# Editing a nanobody against a GntR family regulator

The target is a GntR family transcriptional regulator from Pseudomonadota.

Target sequence: MSSLANPSTPTPHWNPDAHADGNLREAIVQHIRIGIVSGQIAPDELLTVPSLSKSLGVSTTPIREALLELSNAGLIEPRRNRGFRVCSTSPKELEDLFSIRAQLESFALSLIEGCSEQEEAELHRLAKDVQASVEQGDTVGYVMTDRAFHQRLVSLAGNPKLTQLIMDLRNNMRLYGIETQAGRERQSKSVQEHFEMIRLICDGKSAVAAELVKPHILDWQPIFLEALKDAGGAA

Starting nanobody, numbered sequentially: QVQLQESGGGLVQAGGSLRLSCVASGRTFYFMQMVWFRQAPGKERKFVAAINIVKIDYAESVKGRFTISRDNAKNTVHLQMNSLKPEDTAVYYCHSENIFSGESYWGKGTQVTVSS

In silico complex, binder last:
Amino acid sequence: MSSLANPSTPTPHWNPDAHADGNLREAIVQHIRIGIVSGQIAPDELLTVPSLSKSLGVSTTPIREALLELSNAGLIEPRRNRGFRVCSTSPKELEDLFSIRAQLESFALSLIEGCSEQEEAELHRLAKDVQASVEQGDTVGYVMTDRAFHQRLVSLAGNPKLTQLIMDLRNNMRLYGIETQAGRERQSKSVQEHFEMIRLICDGKSAVAAELVKPHILDWQPIFLEALKDAGGAA
Amino acid sequence: QVQLQESGGGLVQAGGSLRLSCVASGRTFYFMQMVWFRQAPGKERKFVAAINIVKIDYAESVKGRFTISRDNAKNTVHLQMNSLKPEDTAVYYCHSENIFSGESYWGKGTQVTVSS
Repeated sequence: MSSLANPSTPTPHWNPDAHADGNLREAIVQHIRIGIVSGQIAPDELLTVPSLSKSLGVSTTPIREALLELSNAGLIEPRRNRGFRVCSTSPKELEDLFSIRAQLESFALSLIEGCSEQEEAELHRLAKDVQASVEQGDTVGYVMTDRAFHQRLVSLAGNPKLTQLIMDLRNNMRLYGIETQAGRERQSKSVQEHFEMIRLICDGKSAVAAELVKPHILDWQPIFLEALKDAGGAA
Repeated sequence: QVQLQESGGGLVQAGGSLRLSCVASGRTFYFMQMVWFRQAPGKERKFVAAINIVKIDYAESVKGRFTISRDNAKNTVHLQMNSLKPEDTAVYYCHSENIFSGESYWGKGTQVTVSS
């Protein structure tokens, strides 16, 4: 029930203890990270502990911890007396990230020595989840399901350190242009490439899958760079 | 600029069910706090249910009977209303607030009428 005197602007009554089970800090981090990297939270957006605490109906401690974690990951930066500002990515940084990802992900796929029937079924289910998100135009769903698919895929290399390194890069890489016409077309084509990677790996052709994943990654680069110019304006 | 459009209202017998939908326009739907309110004739608007990125809350009078959920793919929030009672009769309004900017918007409302 609203406590305001004006009934046309009621305020919801958040129960401070009514939250999902689990680590609240991690939930806040994951949601804000996905919002930043998917573009739902714009560069230069200001995030403050008091406003987020009020808006989310949670105490300041998990929010402060979440914002510090995102700052350490380079997604936001402190502003003097003003909270945290969502960072942008320079064209040089973006190109460097694409170069590194193409090499590491291709290397991971080249190490895979086939897959079991259970592993194939898991990959297929995850690829279908990506497909559903793309078909629905669900940008946040696409980011989340694409990450789950690629994490499972590269994990077949059997090198947990390599998986962690790849996913750290993917999870903290800001995406640009994914909602443009070119980005939507690229998403649709990437779905087909996911199923082809599964087929190649499970047919013992991991070297071919490793070559496929390079353009799978690098074909995004011109889309991101064009969108970055538009987001940055005259900068 | 966000526009909200409610749908799914109507006439239903007591004990029945309805599913309300609120479709939001705009790129920031994922971070919108979405709230359902209702207003019976001659009464104040009253809180029904709310959802944001970390929590869901309900008015005590609807707990266990109503379920709020969101469908990010369709930029839609739903209110599943089960075991409806005549006292649930009201115009149901969708309200949104962007949790970062504080900008807020109201829908035009949808009528729910529960007959005995």

Every structure and effect here was computed, by comparing predicted interfaces, and none was measured.

## Mutant 1

V54->I, I56->T and I99->E in the binder were expected to raise affinity, and all three entered the baseline. In CDR3, E99 kept the backbone hydrogen bond to target S55 and added a bond to H31, which isoleucine's side chain cannot make. In CDR2, I54 traded target L24 and L56 for A27 and I28, while T56 stayed peripheral. Any of them may have contributed.

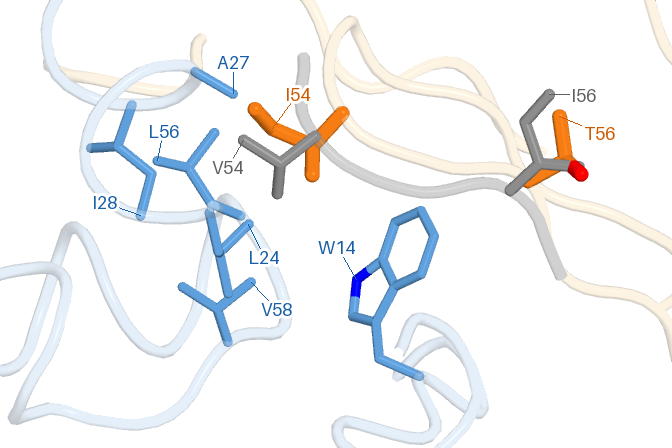
V54->I and I56->T near target W14, A27 and I28, with old side chains gray, new ones orange and target residues blue. Throughout, dashed lines are the polar contacts of just the one model drawn; the text follows the consensus of the predictions, so the two can differ.

## Mutant 2

With Y30->K, K55->R and S101->R, the predicted binding outlook was far poorer, and the complex could not be modelled reliably. The binder's Y30 had lain against target H31, V140 and M144, a largely nonpolar patch that may suit lysine badly. The added positive charge could also have hurt.

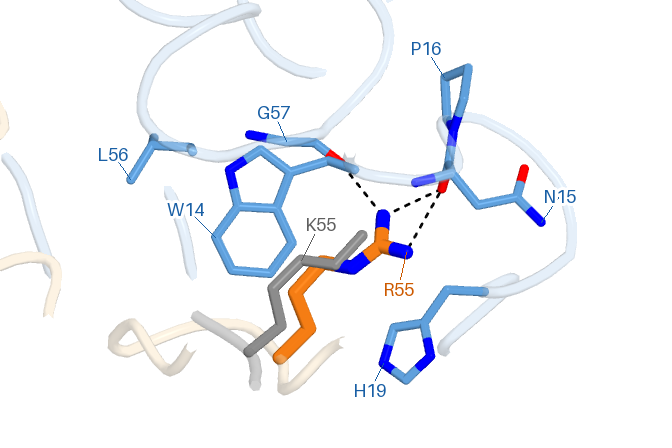
K55->R beside target W14, N15 and G57.

## Mutant 3

The F31->Y, D57->Y and E99->P variant's predicted engagement faded sharply, leaving no trustworthy placement. All three edits altered binder contacts: F31 had nestled among target H31, I34, G35, Q40 and V140, D57 had bonded to the backbone of W14, and E99 to H31.

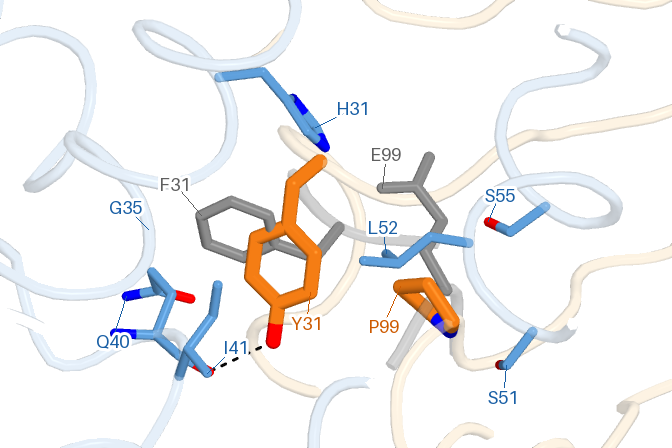
F31->Y and E99->P with target H31, G35, Q40 and S55.

## Mutant 4

The binder was changed by K55->L and E99->V, and predicted binding suffered. Leucine lost lysine's hydrogen bonds to the target backbone at N15 and G57, while valine gave up the bond to target H31. The binder shifted, and the loss of these polar links plausibly contributed.

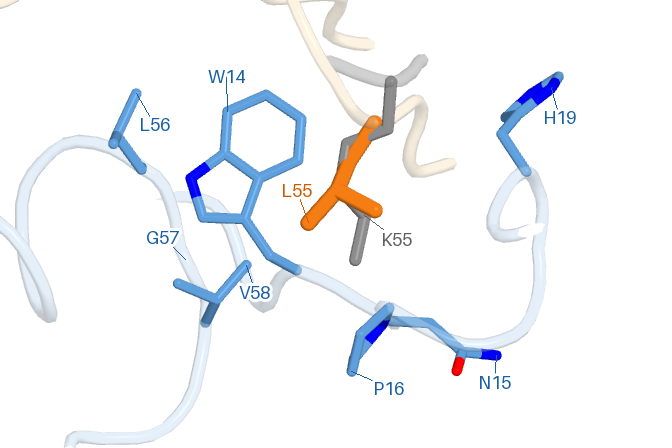
K55->L near target W14, N15 and G57.

## Mutant 5

F31->Y and I53->T were expected to lower affinity greatly, and no dependable complex emerged. Both binder positions had rested against target H31. Tyrosine's extra hydroxyl may fit that close space poorly, though the smaller threonine could share the blame.

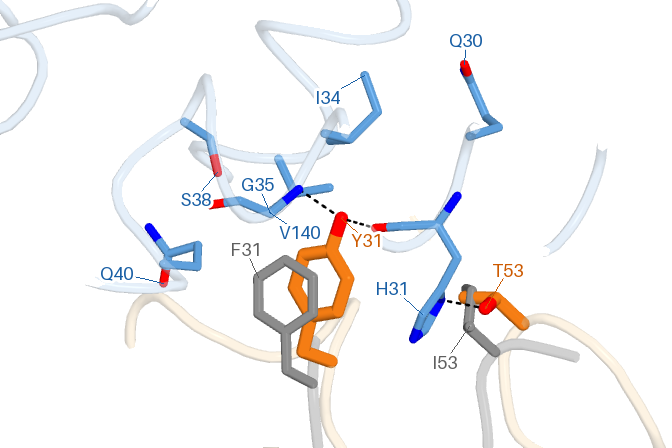
F31->Y and I53->T around target H31, I34 and G35.

## Mutant 6

For Y30->G, V35->H and I53->M, the binding outlook was likely negative. Lacking a side chain, G30 only grazed target H31 and V140 and lost M144. The binder's M53 still met target H31 and its H35 reached P12, so the missing ring seemed the likeliest cost.

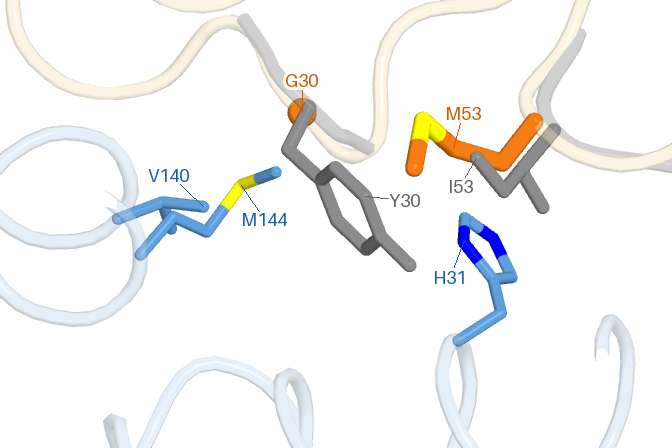
Y30->G and I53->M near target H31, V140 and M144, with the old binder overlaid on the new pose.

## Mutant 7

With Y30->S, Q33->A and K55->V, modelled engagement weakened. Of Y30's target partners, serine retained only V140. Alanine lost the hydrogen bond to target W14, and valine touched W14 and P16 without lysine's bonds to the backbone. These losses could not be weighed separately.

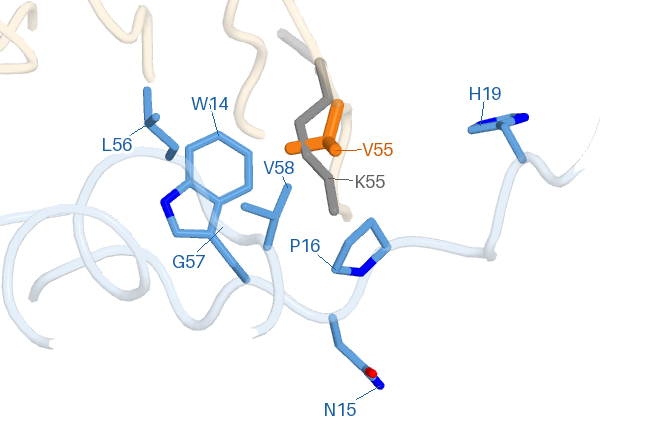
K55->V beside target W14, N15 and P16.

## Mutant 8

Y30->N and I51->Y led to a predicted drop in binding. Asparagine also kept only target V140, while binder position 51 merely brushed W14 before and after. Again, a small residue apparently failed to cover the patch that Y30 spanned.

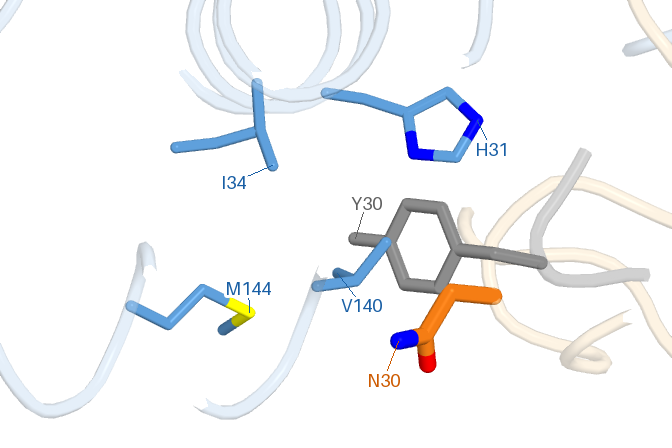
Y30->N with target H31, V140 and M144.

## Mutant 9

K55->V and N98->H were expected to raise affinity, and both joined the baseline. In CDR3, H98 hydrogen-bonded to target Q40, where asparagine had made no lasting contact. The binder repositioned: V55 met target P12 and H13, I54 gained H31 and L56, and Q33 let go of W14. Lysine's hydrogen bonds were thus dispensable here, and valine's effect seemed to depend on its companions.

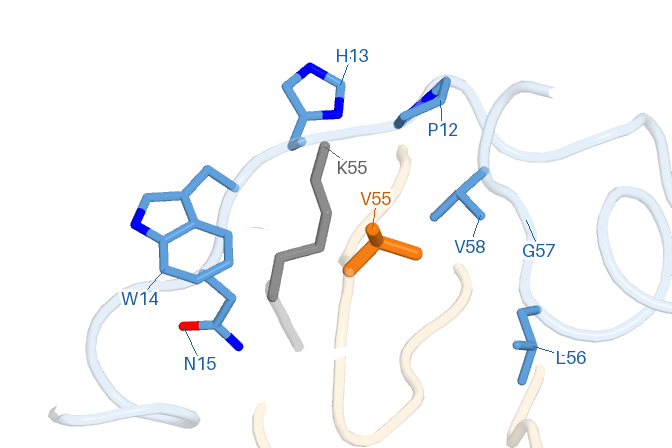
K55->V near target P12, H13 and W14.

## Mutant 10

The predicted outlook for R27->H, F31->P and A50->P was much worse, with no credible binding position. The edits removed the arginine that formed a salt bridge with target E179 and the ring that sat against H31, I34 and G35. The prolines may also have distorted the binder's backbone.

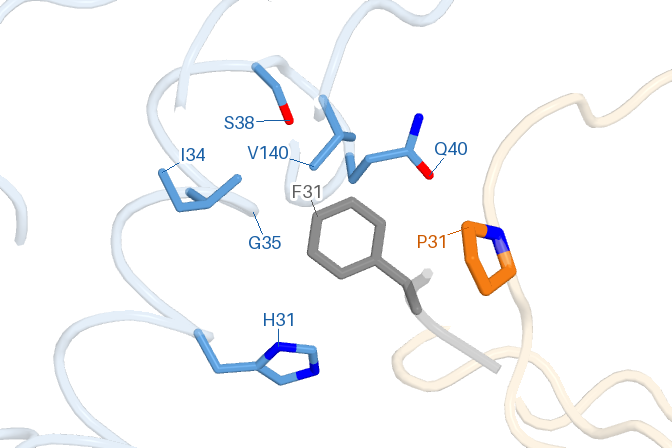
F31->P near target H31, I34 and G35, with the variant overlaid on the earlier pose.

## Mutant 11

The F31->P, T56->V and E99->T variant's engagement likely fell steeply, and its placement was uncertain. The binder again lost its F31 ring, along with the glutamate that bonded to target H31. T56 had bonded to target H13 through its backbone, which valine could in principle preserve.

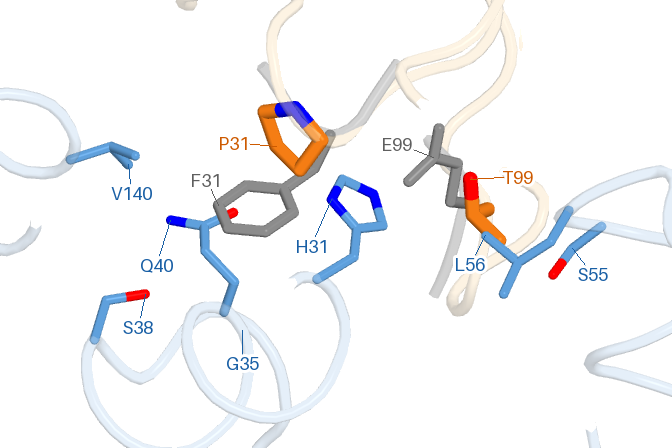
F31->P and E99->T near target H31, Q40 and S55, with the variant overlaid on the earlier pose.

## Mutant 12

The binder received Q33->M, I53->Q and I54->N. A large predicted impairment followed, without a convincing complex. The binder's I54 had lain against target I28, H31 and L56, mostly greasy partners that would suit asparagine poorly. I53 had touched only target H31, and Q33 hardly anything.

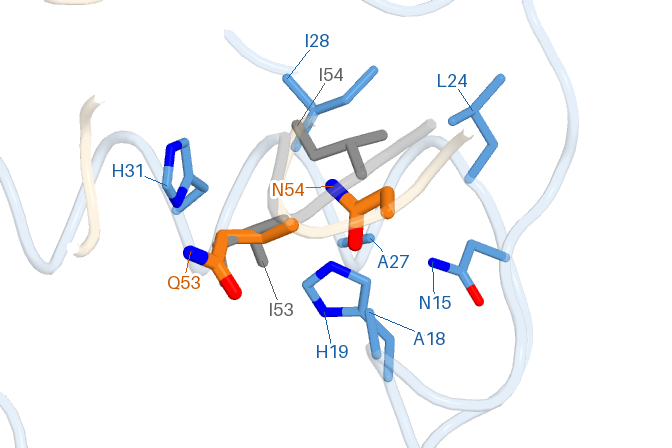
I54->N and I53->Q near target I28 and H31, with the variant overlaid on the earlier pose.

## Mutant 13

T28->D, Q33->A and I53->Q were expected to raise affinity, and all were carried into the baseline. In CDR1, D28 hydrogen-bonded to target Q40, which threonine had only skimmed. Q53 stayed against target H31, A33 remained marginal, and the binder resettled so that Y30 reached target I34. Glutamine's acceptability here pointed suspicion for mutant 12 toward I54->N, without isolating it.

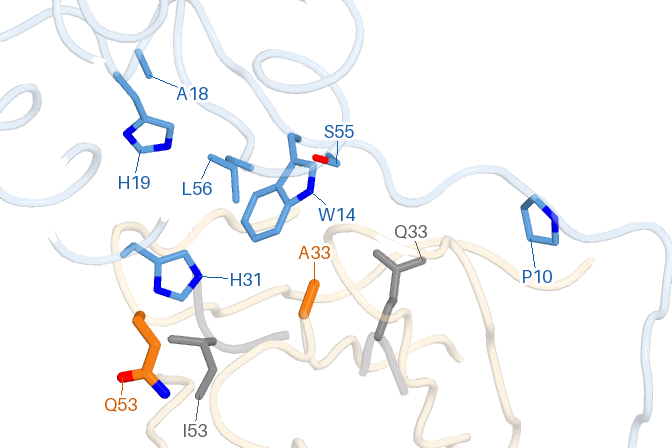
I53->Q and Q33->A near target W14 and H31.

## Mutant 14

With D28->G, E99->P and E103->A, the predicted outlook turned strongly negative. G28 lost target Q40. P99 still met target S55 and L56 but could not bond to H31, and binder position 103 made no consistent contact either way.

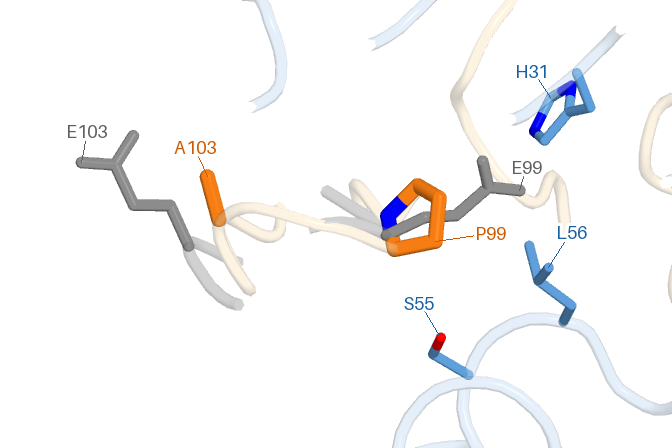
E99->P and E103->A with target H31, S55 and L56.

## Mutant 15

Predicted engagement declined with Y30->W, D57->Q and Y105->F. Tryptophan kept target V140 and M144 but lost H31 and I34, so a bigger ring did not mean better coverage. Q57 dropped aspartate's hydrogen bonds to target H19 and the N15 backbone. Binder position 105 stayed clear of the target.

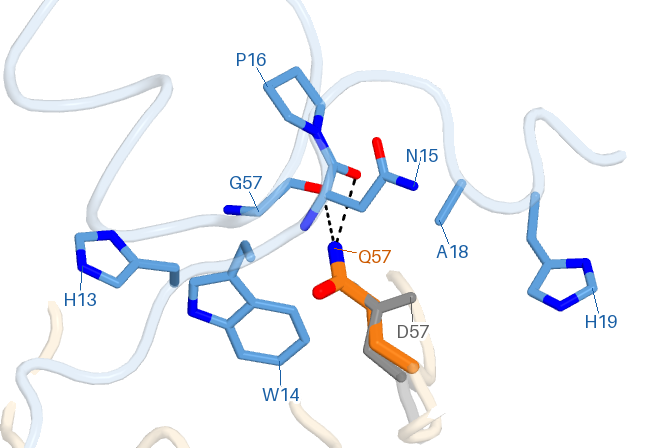
D57->Q beside target W14, N15 and H19.

## Mutant 16

F31->Y, H95->R and Y105->F brought a large predicted loss of binding. Y31 kept its target neighbors and even bonded to the backbone of H31 and G35, while R95 only brushed target T11 and P12. A few contacts elsewhere slipped, but the contacts did not explain so large a drop.

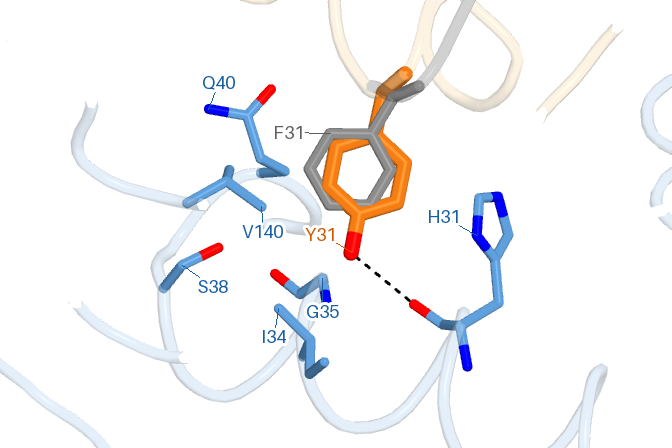
F31->Y among target H31, I34, G35 and Q40.

## Mutant 17

D28->G and E99->D were expected to leave affinity about intact, so the baseline stood. Aspartate preserved the hydrogen bonds to target H31 and S55, and losing D28's bond to Q40 carried no evident net cost. Since mutant 14 shared D28->G, its decline more likely came from proline, though E103->A was not excluded.

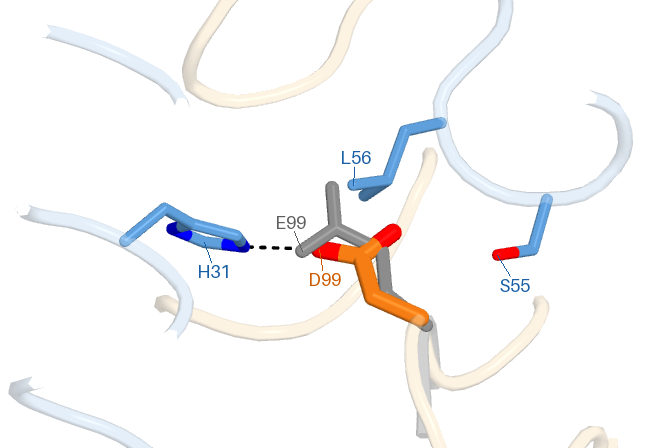
E99->D with target H31, S55 and L56.

## What this target wants

Mutant 13 was the best design, predicted to bind far better than the start through a confidently modelled interface. It carried T28->D, Q33->A, I53->Q, V54->I, K55->V, I56->T, N98->H and I99->E.

Final sequence: QVQLQESGGGLVQAGGSLRLSCVASGRDFYFMAMVWFRQAPGKERKFVAAINQIVTDYAESVKGRFTISRDNAKNTVHLQMNSLKPEDTAVYYCHSEHEFSGESYWGKGTQVTVSS

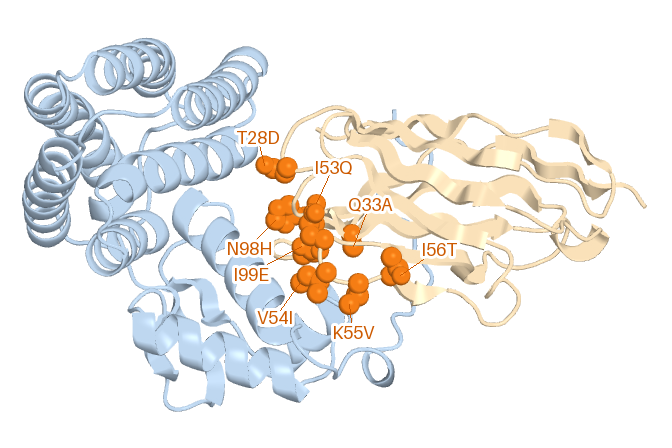
The final complex, with the target pale blue, the binder pale orange and side chains changed from the start as orange spheres.

The predictions favor surrounding target H31 and its helical neighbors with the binder's Y30, F31 and I54, plus an acid at position 99 to hydrogen-bond with it. Glutamate and aspartate both served there. Binder F100 adds nonpolar contact with target I41 and L52.

Around this core, the favored design pairs binder R27 with target E179, H98 and the apparently optional D28 with Q40, and D57 with N15 and H19. Its V55 lies against target W14, H19, L24 and V58.

The predictions argue against replacing binder Y30 or F31, even with other aromatics, and against proline at 99 or asparagine at 54. Because every mutant combined edits, these preferences remain inferences, best supported where a pattern recurred.